The target is dynein axonemal light chain 4 from Sus scrofa.

Target sequence: MGETEGKKDEADYKRLQTFPLVRHSDMPEEMRVETMELCVTACEKFSNNNESAAKMIKETMDKKFGSSWHVVIGEGFGFEITHEVKNLLYLYFGGTLAVCVWKCS

Starting nanobody, numbered sequentially along the chain: QVQLQESGGGLVQAGGSLRLSCTTSGFTSSIQVLSWFRQAPGEEREFVGAILVIIGRTDYADSVKGRFTISRDNAKNTFYLQMNSLKTEDTAVYYCAARSENPRVDPDNPYPLYWGQGTQVTVSS

The predicted pose of the binder on its target:
Amino acid sequence: MGETEGKKDEADYKRLQTFPLVRHSDMPEEMRVETMELCVTACEKFSNNNESAAKMIKETMDKKFGSSWHVVIGEGFGFEITHEVKNLLYLYFGGTLAVCVWKCS
Amino acid sequence: QVQLQESGGGLVQAGGSLRLSCTTSGFTSSIQVLSWFRQAPGEEREFVGAILVIIGRTDYADSVKGRFTISRDNAKNTFYLQMNSLKTEDTAVYYCAARSENPRVDPDNPYPLYWGQGTQVTVSS
């Protein structure tokens, strides 16, 4: 019997809020796992430099899955993109940081 | 209709081991994060550890790191907390909690947090 309680059960909520969460993806399972691991690794390695993290992700994806990949990392903005089918991963990192990775030639 | 049920709690001697289970059911989307918390009498609930299910990464509180391990079964409906080298300060009610995607419920909170009812672990000296 699962239960969702009020604000007190969420007291340690901040730790859980920072875990990476996939927002949306149409990637096949193996690709999604690999891409998510790359995104998490890049964001951890370049925790104070989103441009460097995005560059690492893009370059790795281009080498592994062919060009052209595009990466957006940030918060507080909207975006709209078109992507090749089965080549999109959109996740949250650290609670609020959007990471979106897609292929479009 | 979402349910999490902990089991496997009990009495154990200090230095011993115990494995807790968290059985999950009723989720319409895959669980993305499975976590364990604990609460001793008179204390606030504290984070024990979690697994980021998609890539298998784990994170643990410093007080349990190296002694506790989170895993799951191949059917993916049960998660485990293996507790080794138990200490009297590990005595608590242990809860599992899960995040699963539900973007239609609240766009600002697309991953509601679901809790189990808890299982008592008592470590005697």

All structures and outcomes here are computational predictions, and none reflects a measured affinity.

The first variant changes the binder's L to Y at position 52 in CDR2 and R to W at position 99 in CDR3. L52 rests against target P20 and M36, and R99 against target L21. The pair is predicted to impair binding, so the starting design remains the incumbent. No reliable pose emerges, perhaps because one or both rings are too bulky for their sites.

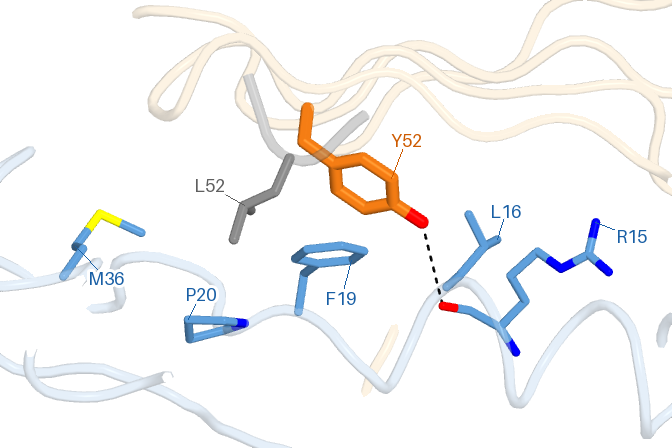
L to Y at position 52, with the old side chain gray, the new one orange, and target residues, including F19, P20 and M36, blue. In every panel, a dashed line is a polar contact in that particular model; the description keeps to bonds found in a majority of the models.

Next come N to I at position 109 and Y to N at position 114, both in CDR3. N109 has no stable partner, and Y114 only grazes target E3 and T4. Predicted binding is about the same, and neither substitution is kept. The pose moves and the I109 backbone hydrogen-bonds to target Y13, but binder D59 loses its salt bridge to target R15, so gains and losses may cancel.

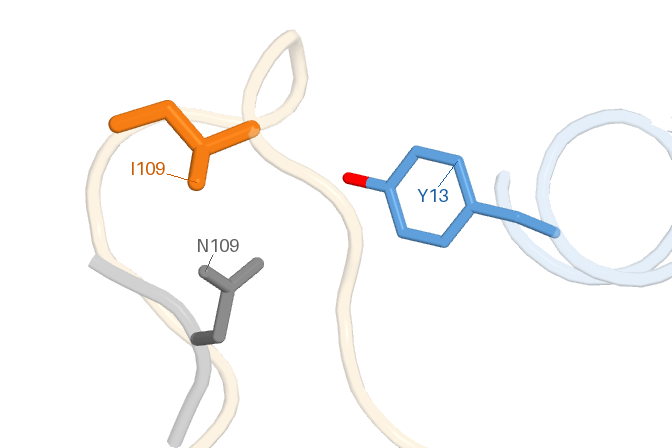
N to I at position 109 beside target Y13, with the old binder overlaid on the new pose.

V to F at position 33 in CDR1 is combined with L to Y at position 52. V33 touches target F19, next to the P20 and M36 patch under binder L52. The modelled interface deteriorates sharply, and the variant is dropped. It cannot be placed with confidence, which suggests that this surface has no room for both added rings.

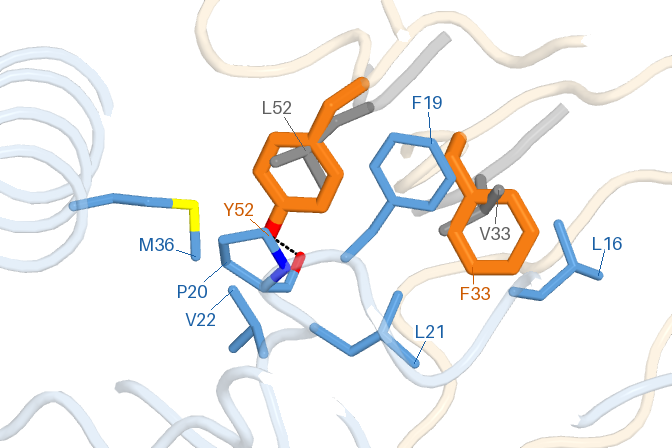
V to F at position 33 and L to Y at position 52, near target F19, P20 and M36.

In CDR3, a variant makes Y to L at position 111 and L to T at position 113. Y111 lies against target L21 and hydrogen-bonds to the backbone of V22 and R23, while L113 touches target L16. It underperforms in silico and is set aside. In a shifted pose, L111 meets target D9, D12 and Y13, T113 makes almost no contact, and binder Q32 lets go of target V22. Losing the ring, the leucine or both probably loosens the hold on the target strand.

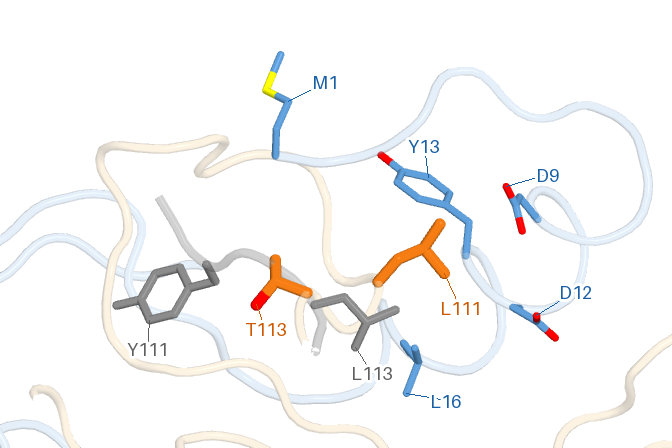
Y to L at position 111 and L to T at position 113, overlaid in the new pose near target D9, D12, Y13 and L16.

Another variant pairs I to L at position 54 in CDR2 with Y to F at position 111. I54 contacts target V22 and M36, and Y111 is hydrogen-bonded to the target strand. This is predicted to improve binding and becomes the incumbent. L54 now lies along the target helix at R32, V33 and M36, while F111 gives up the hydrogen bonds and nestles among target L21, V22, R23 and Y92. Better nonpolar fit at either site could be responsible.

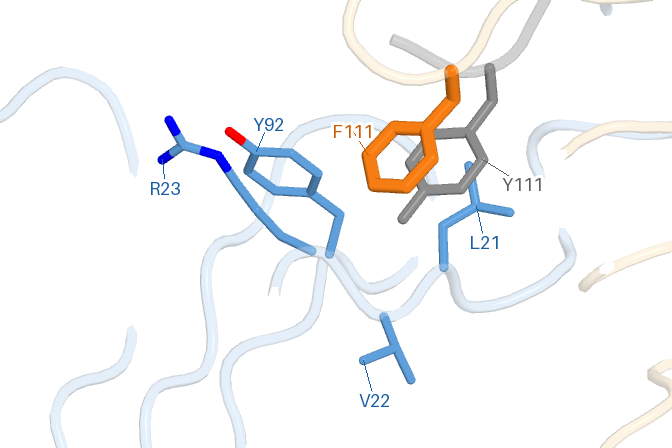
Y to F at position 111, with target L21, V22, R23 and Y92.

V to I at position 33 comes with N to D at position 102 in CDR3. V33 touches target F19, whereas N102 has no lasting contact. The variant performs much like the incumbent in silico and is not adopted. I33 reaches target L21 as well as F19, and D102 stays free. Binder F111 loses L21, however, which may offset the gain.

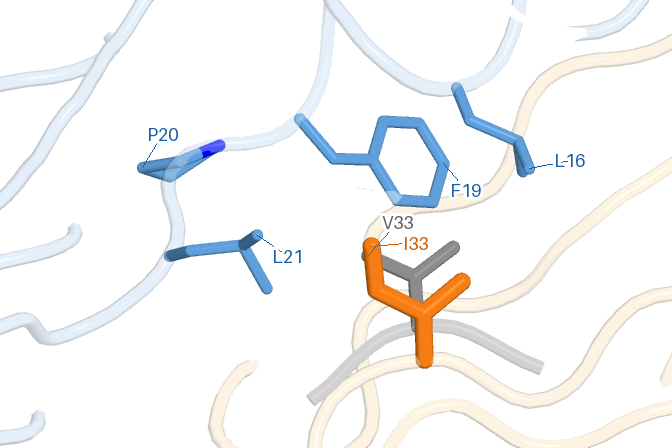
V to I at position 33, with target L16, F19, P20 and L21.

The next substitutions are Q to Y at position 32 in CDR1 and A to W at position 50 in CDR2. Q32 touches target L21 and V22 and hydrogen-bonds to the V22 backbone, while A50 sits against target F19. The variant underperforms badly in silico and is discarded. No dependable pose is found. Tryptophan may overfill a space suited to alanine, though the loss of glutamine could also matter.

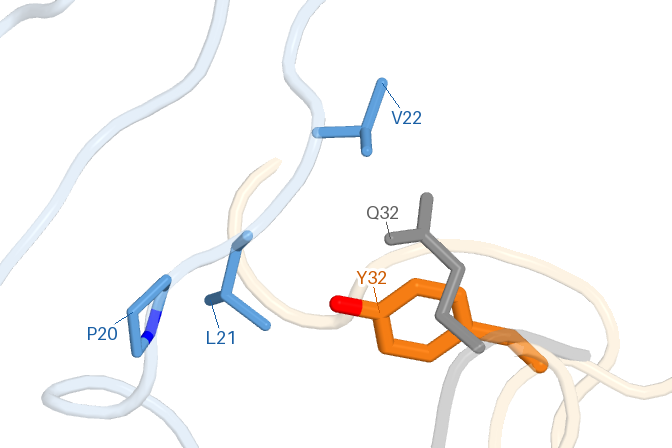
Q to Y at position 32, with target P20, L21 and V22.

The same sites, facing the target's strand and F19, now receive Q to L at position 32 and A to Y at position 50. These are predicted to impair binding severely, leaving the incumbent in place. Again the binder has no convincing placement. Both variants put a large ring at position 50, making crowding against target F19 a plausible shared cause.

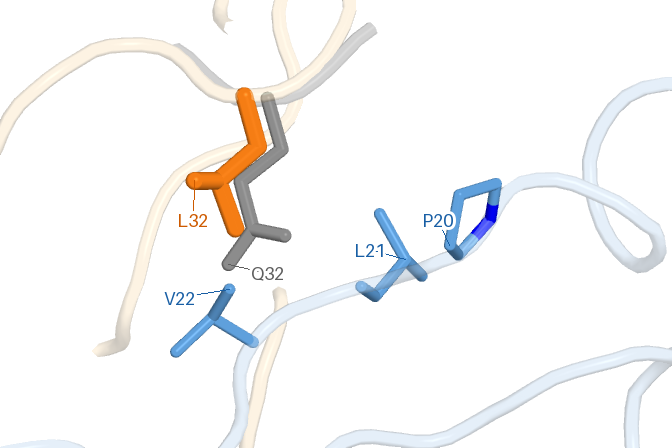
Q to L at position 32, with target P20, L21 and V22.

V to I at position 33 returns alongside R to L at position 99. The old residues touch target F19 and L21, respectively. The modelled interface improves, and both substitutions are carried forward. I33 spans target F19 and L21, L99 meets target Y13, L16 and L21, and the binder's F111 backbone gains a hydrogen bond to Y13. Since I33 brought no gain with its earlier partner, a likely explanation is that leucine suits this hydrophobic patch better than charged arginine, alone or together with I33.

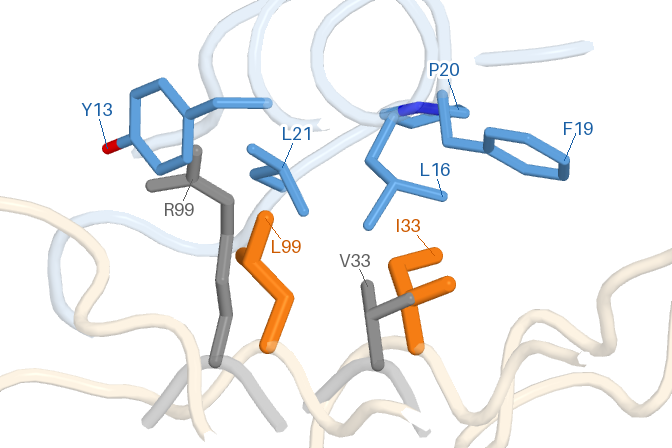
R to L at position 99 and V to I at position 33, with target Y13, L16, F19 and L21.

A further variant makes A to L at position 50 and, in CDR3, E to S at position 101. A50 contacts target F19, and E101 just brushes target V22. The modelled interface is about as good as before, so the incumbent stays. L50 keeps the F19 contact and S101 remains peripheral, while binder I33 trades target F19 for L16. Leucine seems to be accommodated by rearranging the packing without improving it.

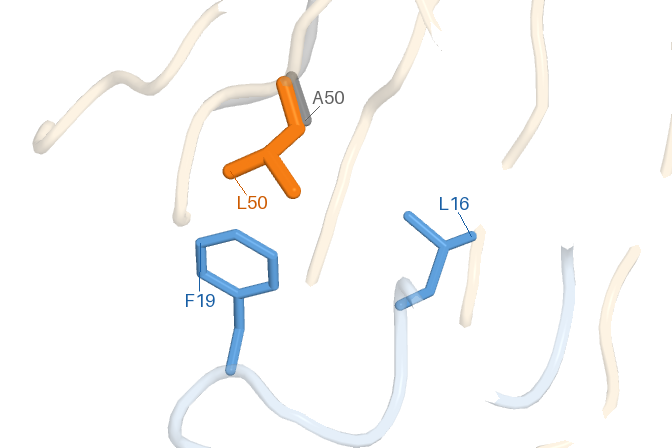
A to L at position 50, with target L16 and F19.

L to V at position 52 is tried with N to R at position 109. L52 lies against target P20 and M36, and N109 lacks a steady partner. This variant outperforms the incumbent in silico and replaces it. V52 contacts target F19 and P20, R109 leans on target Y13, and binder framework residue F47 gains contact with F19. The smaller valine may let the binder settle around F19, although its effect cannot be separated from that of R109.

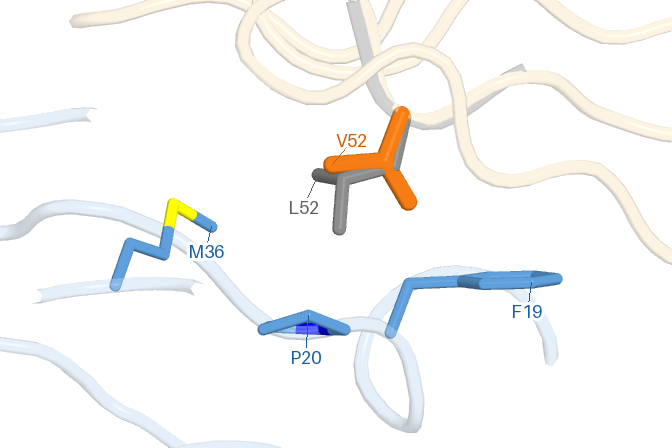
L to V at position 52, with target F19, P20 and M36.

Two CDR3 residues without stable target contacts change next, N to D at position 102 and V to D at position 105. Predicted binding hardly moves, and the pair is not retained. D105 forms a salt bridge with target R23, while D102 remains unengaged. Salt bridges from binder R45 to target D9 and from binder D59 to target R15 disappear, possibly cancelling the benefit.

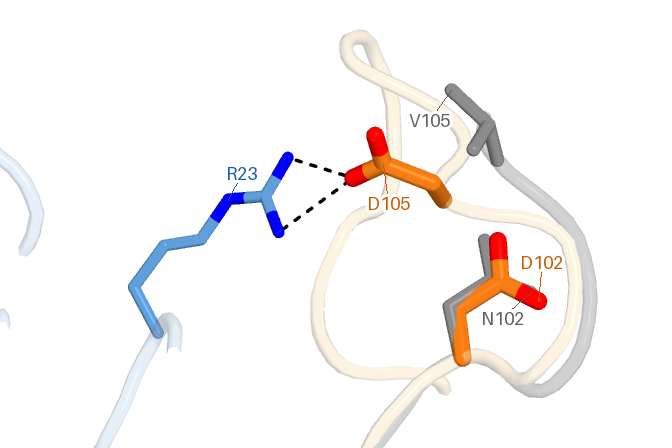
V to D at position 105 and N to D at position 102, with target R23.

V to D at position 105 is then paired with E to D at position 101. Neither old residue engages the target consistently in the incumbent. The combination is predicted to improve binding and is carried forward. D105 again pairs with target R23, and D101 only skims target V22. This time the other salt bridges survive, which may explain the difference, but the contacts do not show how D101 contributes.

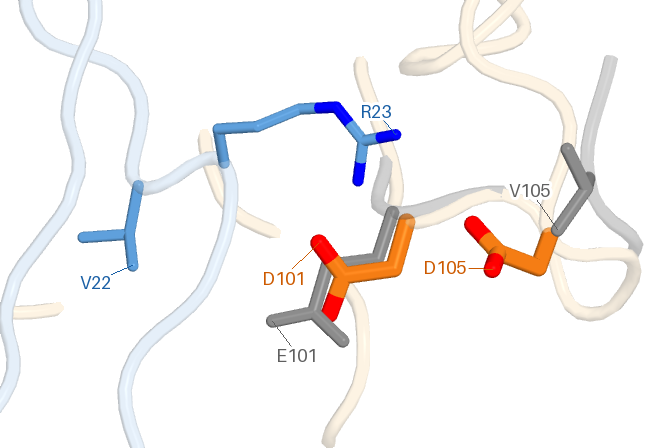
E to D at position 101 and V to D at position 105, with target V22 and R23.

The following variant carries Q to L at position 32 and D to E at position 105. Q32 hydrogen-bonds to the target's V22 backbone, and D105 pairs with target R23. It roughly ties in silico, so the incumbent stands. L32 retains only target L21, and E105 has no steady partner. New contacts from binder R109 to target D9 and Y13 may compensate, and neither lost polar bond appears indispensable.

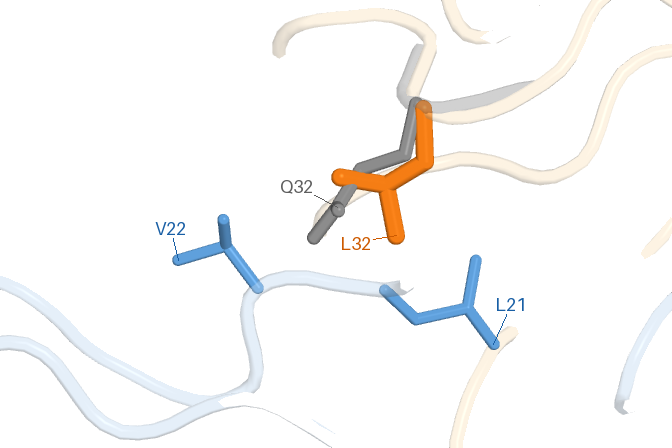
Q to L at position 32, with target L21 and V22.

I to F at position 55 in CDR2 accompanies D to Q at position 105. I55 lies on the target helix at V33, M36 and E37, while D105 bridges to target R23. The modelled interface deteriorates, and the variant is rejected. F55 exchanges target V33 for P20, and neutral Q105 disengages. Because losing that salt bridge was tolerated before, a poorer fit of the ring on the helix is a reasonable, unproven explanation.

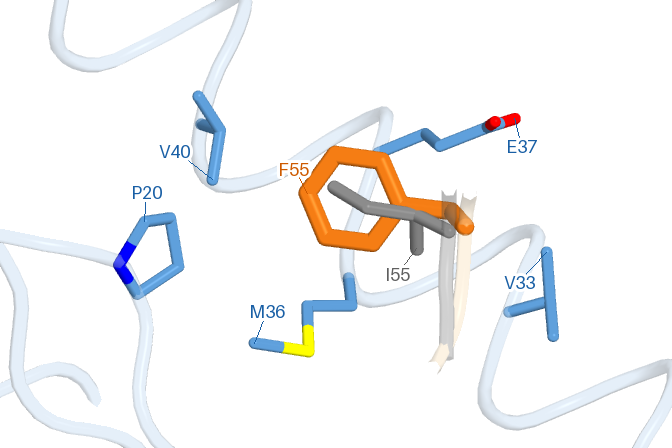
I to F at position 55, with target P20, V33, M36 and E37.

Within CDR3, P to Y at position 107 joins P to Y at position 110. P110 rests on target R23, which P107 scarcely reaches. The variant underperforms by a wide margin in silico and is not kept. The binder shifts, with Y110 contacting target L16, Q17 and L21 and hydrogen-bonding to the F19 backbone, while Y107 stays marginal. Binder F37 loses target D12 and L16. The prolines may hold a useful loop shape, or the new rings may displace existing contacts.

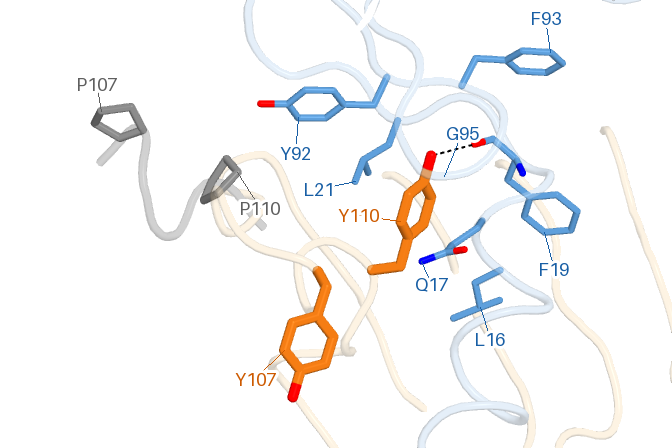
P to Y at positions 107 and 110, overlaid in the new pose near target L16, Q17, F19 and L21.

Q to L at position 32 is now combined with I to K at position 55. Q32 meets the target strand at L21 and V22, and I55 meets the target helix at V33, M36 and E37. The pair is predicted to impair binding greatly, and the incumbent is unchanged. No trustworthy pose results. As L32 was tolerated earlier, suspicion falls on placing a charged lysine against nonpolar V33 and M36, even with acidic E37 nearby.

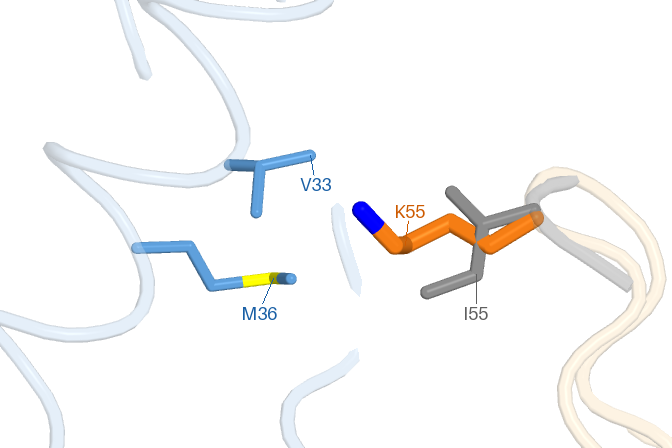
I to K at position 55, overlaid in the new pose near target V33 and M36.

Another CDR3 variant makes P to G at position 103 and F to Y at position 111. P103 has no persistent contact, while the F111 ring sits among target L21, V22, R23 and Y92. Predicted binding is essentially unchanged, and the incumbent is retained. G103 stays free, and Y111 recovers hydrogen bonds to the target's V22 and R23 backbone at the expense of some packing. Either ring seems acceptable, hinting that L54 mattered in the earlier gain it shared with F111.

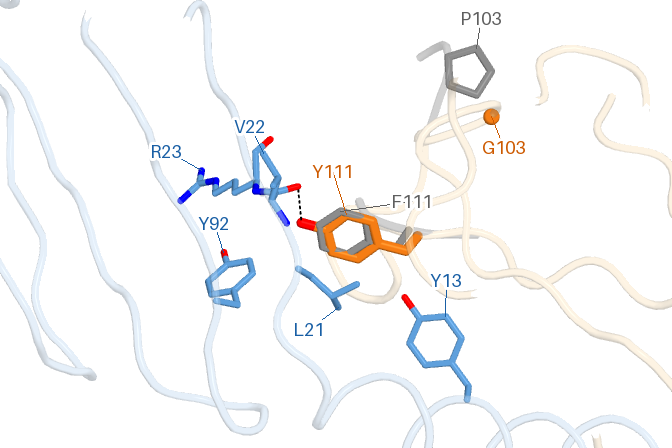
F to Y at position 111 and P to G at position 103, with target Y13, L21, V22, R23 and Y92.

The best design overall carries I33, V52, L54, L99, D101, D105, R109 and F111. It far outperforms the starting nanobody in silico, and its interface is confidently predicted.

Final sequence: QVQLQESGGGLVQAGGSLRLSCTTSGFTSSIQILSWFRQAPGEEREFVGAIVVLIGRTDYADSVKGRFTISRDNAKNTFYLQMNSLKTEDTAVYYCAALSDNPRDDPDRPFPLYWGQGTQVTVSS

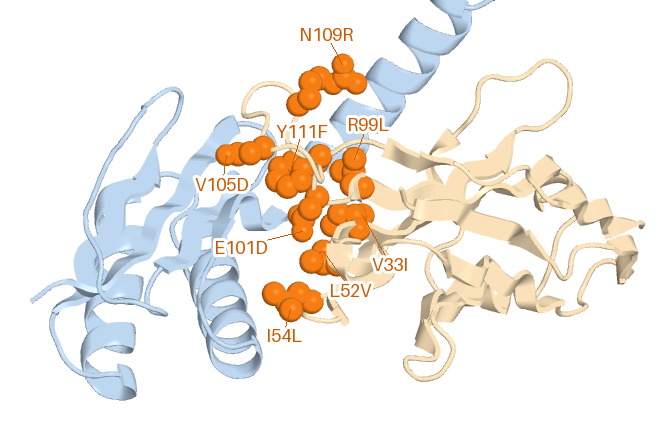
The final complex, with the target pale blue, the binder pale orange and side chains that differ from the start as orange spheres.

The predictions favor a binder that covers target Y13, L16, F19 and L21 with modestly sized nonpolar side chains: isoleucine at 33, alanine or leucine at 50, valine at 52 and leucine at 99, supported by framework F37 and F47. Aliphatic residues at 54 and 55 suit the target helix around V33 and M36, and phenylalanine or tyrosine at 111 suits the target strand from L21 to R23. Around this core, binder R45 pairs with target D9 and D12, R57 with target E44, D59 with target R15 and D105 with target R23, though an added salt bridge does not ensure a predicted gain.

Because substitutions came in pairs, individual preferences remain inferences. With that limit, the predictions favor avoiding aromatic bulk at binder positions 33, 50, 52 and 99, avoiding lysine or phenylalanine at 55, and keeping the prolines at 107 and 110, the ring at 111 and the leucine at 113.